# Mutating a minibinder against a bacterial toxin

The target is a bacterial toxin with this sequence: MAKFVLSPQAQKSLTQIQRYTFENYGKQQTSLYLNGLRKRMQQLAKSPLDGKPRSEIKTGYYSYYERRHTIYYRIRDTHIDIIDILHQSMEPDRHL

The starting minibinder is: MKKKIKKALKEFEKEVDKIIKTGKIDLDKVQEKFMKLADELIKEGKKANELKKKLKEFGKVLVEYAEGKLPLSELIKRYEELKEVFKNN

Predicted structure:
């Protein structure tokens, strides 16, 4: 059964994304955007090779660009681990 | 009005115009253009505060329309109000 698991850092990042989008775009746009991210992570759990290999960051890392954020994850035997979710302007080297 | 704001506004209006013409909403597509326009306004800082406020209010209207909570006539009315605010700023 394919699932995704949020790391503690990914959970923190989602909270920060929720706060930022609420302040700048309003409640309704926030719900829409966060639901999109969650749906994308569920889709990646079902088809993990849809992302790009990112071995230059760390062996076994993958990424997927979703709108304004990039989802970073690892593939495990029965699920994917969401390592972090970074704004498109953030360099992964400095934050992962 | 700056060139980047004008471009983002035009792209947003194109998506809203499609909704008005067809009654059908591609909420993901219109959100993309909404956020692009909002980002350009955020770059302008305090002088764009009224535009940012009105855009947020219209963002709520779009979602309510997509949820079936507003008639098309109300969407059109609120859209014309938004366009007037952008023309006057």
């Amino acid at each position: 059964m394919a699932k995704f698991v949020l790391s503690p850092q990914a959970q923190k990042s989602l909270t920060q994304i929720q706060r930022y989008t609420f302040e700048n775009y309003g409640k309704q746009q926030t719900s829409l955007y966060l639901n999109g991210l969650r749906k994308r992570m569920q889709q990646l759990a079902k088809s993990p090779l849809d992302g790009k290999p990112r071995s230059e960051i760390k062996t076994g890392y993958y990424s997927y660009y979703e709108r304004r954020h990039t989802i970073y994850y690892r593939i495990r035997d029965t699920h994917i681990d969401i390592i972090d979710i970074l704004h498109q302007s953030m360099e992964p080297d400095r934050h992962l | 009005m700056k060139k980047k704001i004008k471009k983002a506004l035009k792209e947003f209006e194109k998506e809203v115009d499609k909704i008005i013409k067809t009654g059908k909403i591609d909420l993901d597509k219109v959100q993309e253009k909404f956020m692009k326009l909002a980002d350009e306004l955020i770059k302008e800082g305090k002088k764009a505060n009224e535009l940012k406020k009105k855009l947020k209010e219209f963002g709520k209207v779009l979602v309510e329309y997509a949820e079936g909570k507003l008639p098309l006539s109300e969407l059109i009315k609120r859209y014309e109000e938004l366009k007037e605010v952008f023309k006057n700023n």

All structures and binding effects described here are computed predictions, not experimental measurements.

## M35->E

The first variant, M35->E in the binder's second helix, ranks far lower than the starting design and is dropped. M35 nestles against target Y25, Y33 and R68, whereas glutamate leaves no reliably modelled complex. Burying a charge beside aromatic rings probably costs more than the nearby arginine can repay.

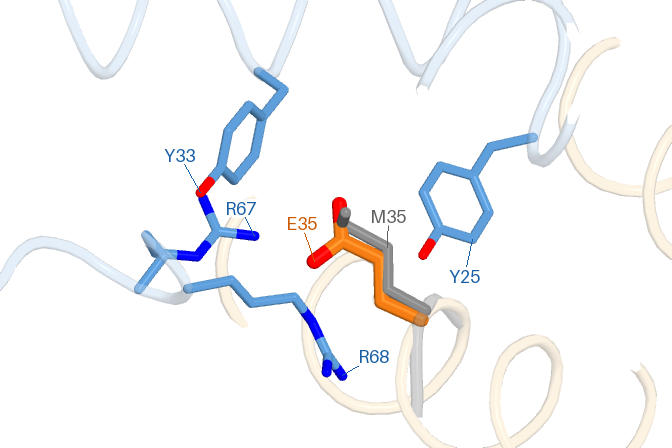
M35->E overlaid on the parent's pose, with the old side chain gray, the new one orange and target Y25, Y33, R67 and R68 blue. These views use one predicted model apiece and draw its polar contacts as dashes; the text counts only contacts that most of the models share.

## A38->M

A38->M, a turn further along, has a large positive predicted effect. Both side chains touch target Y25, but the longer methionine plausibly covers the ring more fully. Binder E32 also gains a salt bridge to target R68. This variant becomes the parent sequence.

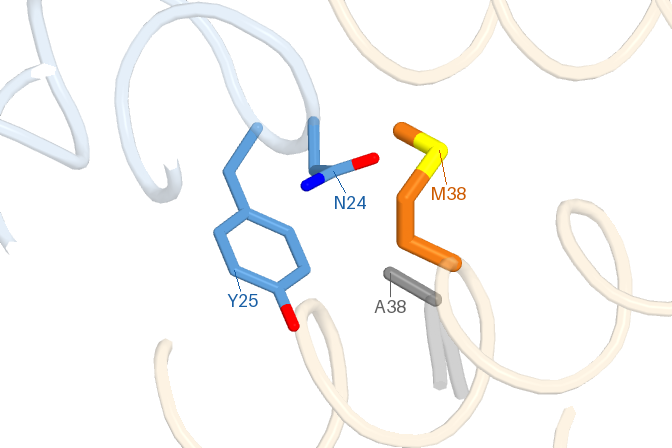
A38->M beside target N24 and Y25.

## I42->A

With I42->A, the design is a much poorer predicted binder, so isoleucine stays. In the parent sequence, this second-helix residue rests on target N24. Trimming it to a methyl group makes the binding pose uncertain, suggesting that its bulk helps seat the helix.

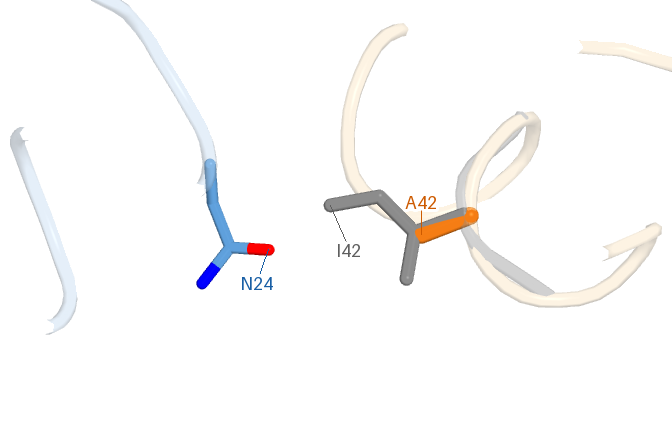
I42->A overlaid on the parent's pose, near target N24.

## F34->Y/K60->D

F34->Y/K60->D ranks higher, and both mutations enter the parent sequence. Binder Y34 keeps phenylalanine's packing against target Y25 and Q29 while adding a hydrogen bond to the Y25 backbone, a natural job for its hydroxyl. On the third helix, D60 lies against target Q28, as lysine does.

Elsewhere, binder D39 gains packing with target Y25, and binder E32 loses its bridge to target R68. The new hydrogen bond is an appealing explanation, but neither mutation is tested alone.

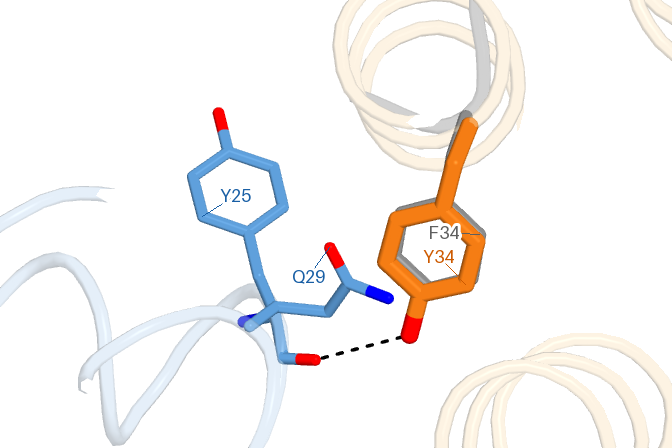
F34->Y with target Y25 and Q29.

## D39->W

The predicted effect of D39->W is strongly negative, and the parent sequence stands. From the second helix, D39 touches and hydrogen-bonds to target Y25 and forms a salt bridge with target R68. Tryptophan gives no dependable pose, probably because a bulky, neutral ring cannot replace that compact carboxylate.

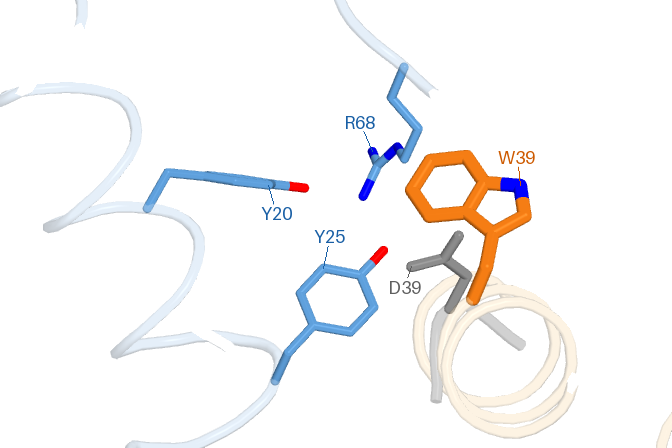
D39->W among target Y20, Y25 and R68.

## D28->E

D28->E, early in the second helix, makes a better predicted binder and is carried forward. Glutamate preserves the salt bridge to target R67 and now also packs against it, while binder E32 gains bridges to target R67 and R68. The extra reach seems to outweigh bringing a negative charge close to target E66.

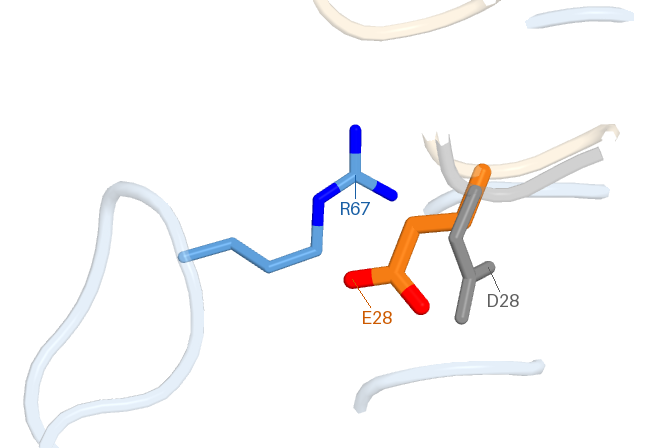
D28->E next to target R67.

## L27->I/D39->W

L27->I/D39->W ranks far below the parent sequence and is set aside. Binder L27 normally meets target L32, and binder D39 engages target Y25 and R68, but this variant cannot be placed with confidence. D39->W is already damaging alone, so we learn little about isoleucine at 27.

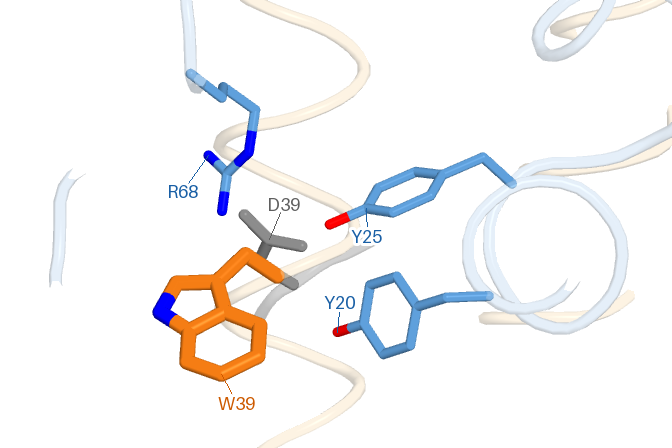
The D39->W mutation of this pair, with target Y20, Y25 and R68.

## Y34->L

Y34->L yields a much poorer predicted binder, and tyrosine is retained. Leucine makes no lasting target contact, giving up both the packing against target Y25 and Q29 and the backbone hydrogen bond. Binder E28 and E32 also lose bridges to target R67 and R68, respectively, although some contacts appear elsewhere. Position 34 seems to need an aromatic ring's reach.

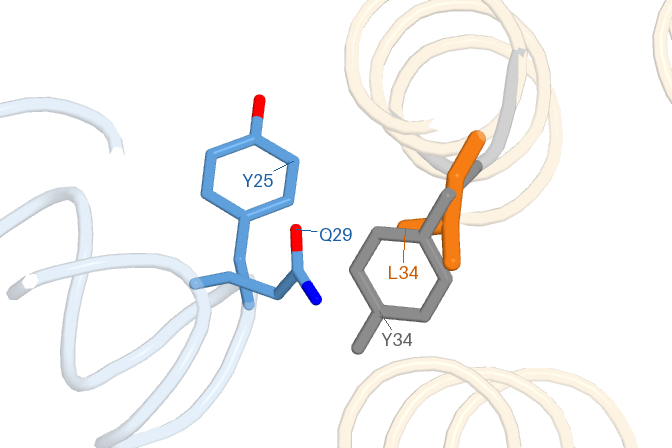
Y34->L with target Y25 and Q29.

## E67->Q

For E67->Q, on the binder's third helix, the predicted effect is roughly neutral, leaving the parent sequence unchanged. Either residue only grazes target Q28. Binder E32 loses its bridges to target R67 and R68 at no evident cost, which suggests they are dispensable.

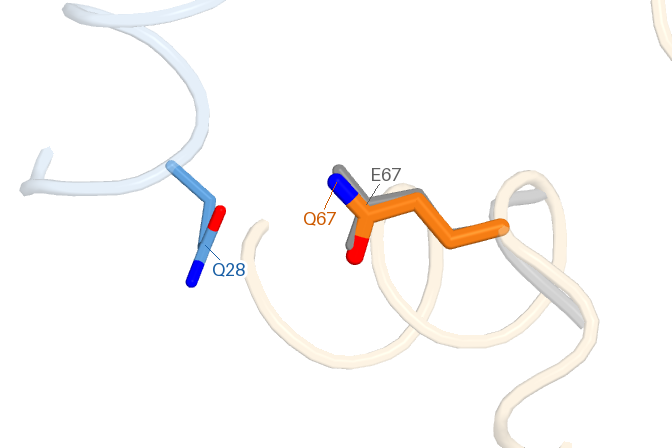
Binder mutation E67->Q near target Q28.

## E32->V/K56->D

E32->V/K56->D has a large negative predicted effect and is not kept. Valine touches target R67 but cannot form glutamate's salt bridges. On the third helix, K56 hydrogen-bonds to the backbone of target E23 and leans on target N24, while the shorter aspartate merely brushes target Y25 and G26.

Also lost are binder E28's bridge to target R67 and a hydrogen bond from binder D60 to the target Q28 backbone. Lysine's loss may matter more, given that E32's bridges look dispensable, but the pair cannot settle this.

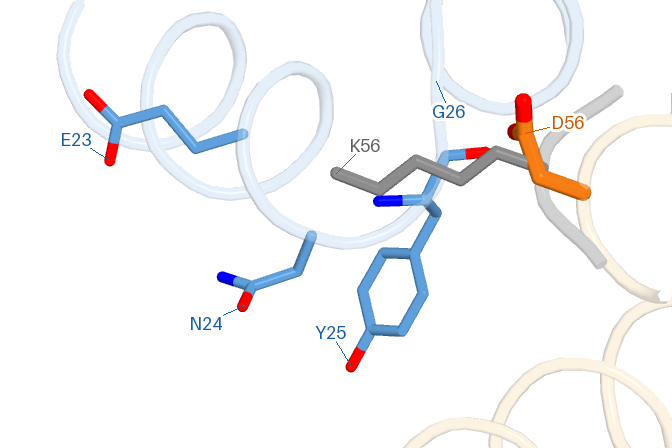
K56->D with target E23, N24, Y25 and G26.

## M35->L

M35->L ranks far lower, so methionine remains. Leucine still meets target Y25, Y33 and R68, and these local contacts do not explain the drop. Binder E28 does lose its hold on target R67, hinting that a branched side chain shifts how the helix sits.

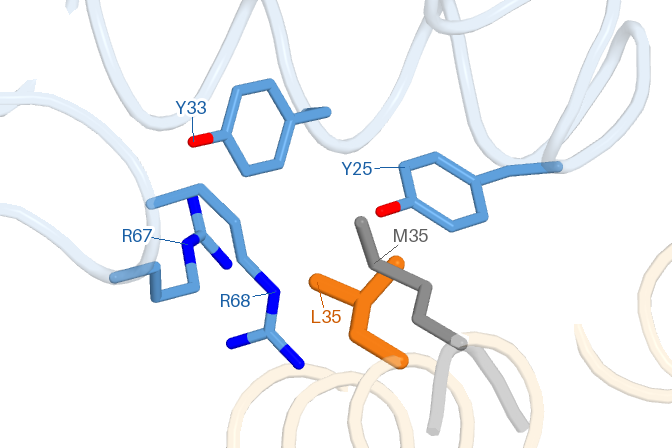
M35->L among target Y25, Y33, R67 and R68.

## E28->D/E64->D

E28->D/E64->D is a poorer predicted binder and is discarded. Back at aspartate, position 28 scarcely reaches target R67. On the third helix, D64 hydrogen-bonds to target Q28, where E64 has no stable contact. Meanwhile, binder E32 loses its salt bridges and binder D60 its bond to the target backbone. The result fits the earlier preference for glutamate at 28, though D64 may contribute.

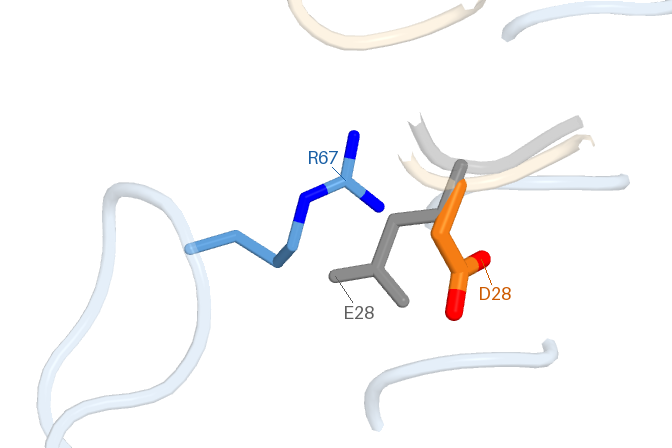
E28->D next to target R67.

## Q31->F

The predicted effect of Q31->F, in the second helix, is sharply negative, and glutamine stays. Q31 hydrogen-bonds to both the backbone and side chain of target Q29 and to target R67, while resting against target L32. Phenylalanine packs against Q29 and L32 but cannot supply those bonds. A new hydrogen bond from binder Y34 to target Q29 apparently falls short of compensating.

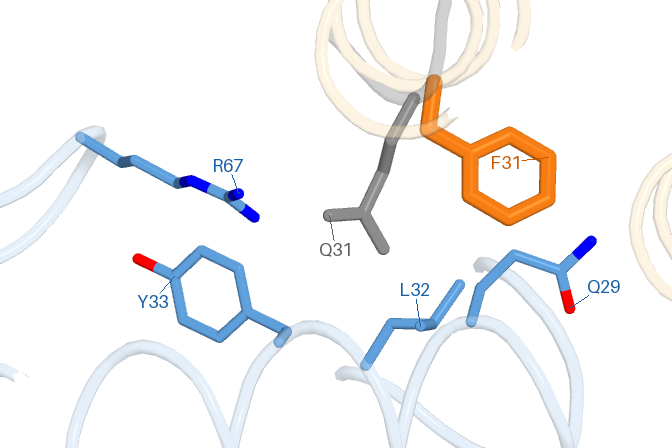
Q31->F with target Q29, L32, Y33 and R67.

## Q31->F/E32->K

Q31->F/E32->K ranks far lower than the parent sequence, which is retained. Binder F31 lacks glutamine's hydrogen bonds and touches only target Q29. Binder K32 trades the bridges to target R67 and R68 for a glancing contact with the like-charged R68. Since Q31->F is costly alone, lysine's share is unclear.

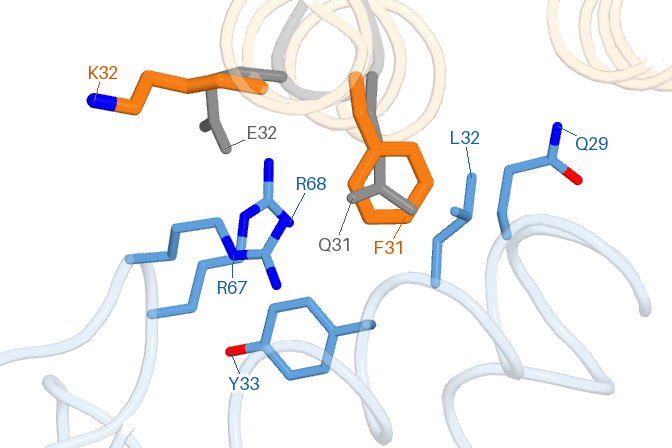
Q31->F/E32->K with target Q29, L32, Y33, R67 and R68.

## M35->K

M35->K gives a far poorer predicted binder and is dropped. Methionine's fit against target Y25, Y33 and R68 gives way to an uncertain pose. Lysine is also long and unbranched, but its positive charge is probably unwelcome in a partly buried site beside arginine.

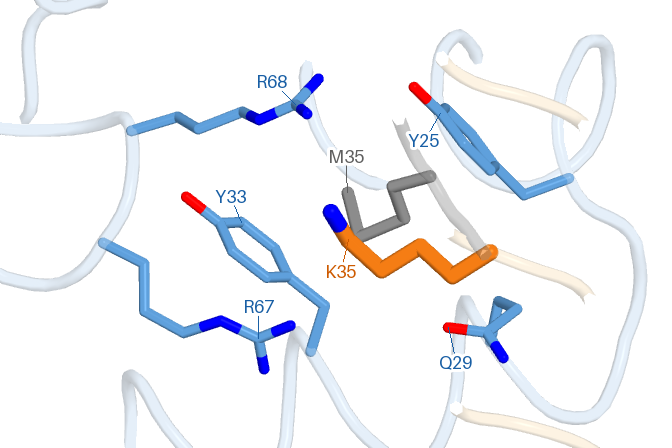
M35->K overlaid on the parent's pose, with target Y25, Q29, Y33, R67 and R68.

## Q31->R/V63->L

Q31->R/V63->L ranks much lower and is not adopted. In the parent sequence, Q31 bonds to target Q29 and R67, and third-helix V63 sits against target Q28. The variant has no trustworthy pose. Arginine may repel R67, or leucine may crowd Q28, but their effects cannot be separated.

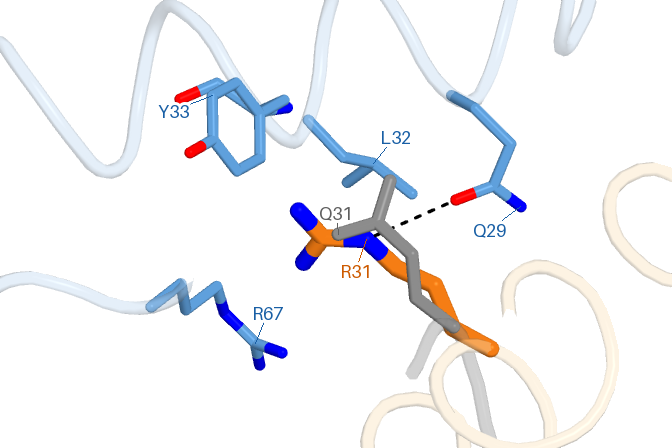
Q31->R with target Q29, L32, Y33 and R67.

## A38->M/F34->Y/K60->D/D28->E

The best design overall carries A38->M/F34->Y/K60->D/D28->E. It ranks far higher than the starting design, and its interface is confidently predicted.

Its sequence is: MKKKIKKALKEFEKEVDKIIKTGKIDLEKVQEKYMKLMDELIKEGKKANELKKKLKEFGDVLVEYAEGKLPLSELIKRYEELKEVFKNN

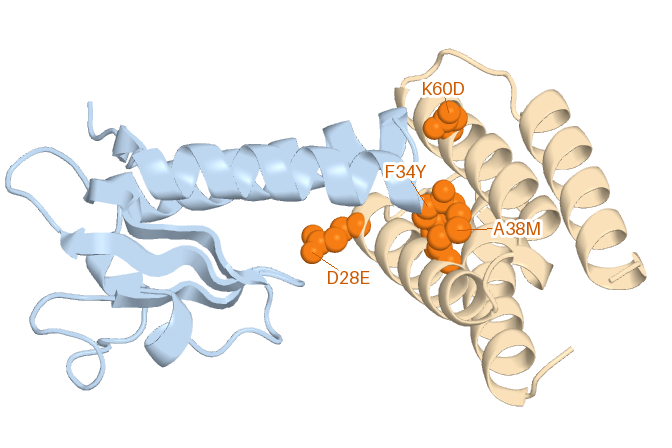
The final complex, with the target pale blue, the binder pale orange and side chains that differ from the start as orange spheres.

## What this target wants from a binder

The predictions favor a second helix that surrounds target Y25 with an aromatic residue at 34, methionines at 35 and 38, and a compact acid at 39. They also favor hydrogen-bonding glutamine at 31 for target Q29 and R67, glutamate at 28 for its reach to R67, and isoleucine's bulk at 42 against target N24. On the third helix, the best design uses K56 to reach the target E23 backbone and sets D60 and V63 against target Q28, although these positions are tested only in pairs of mutations.

The predictions disfavor charge or even leucine at binder position 35, phenylalanine at 31, leucine at 34, tryptophan at 39 and alanine at 42. Added hydrophobic bulk appears to help where it extends existing packing, and to hurt where it displaces hydrogen bonds.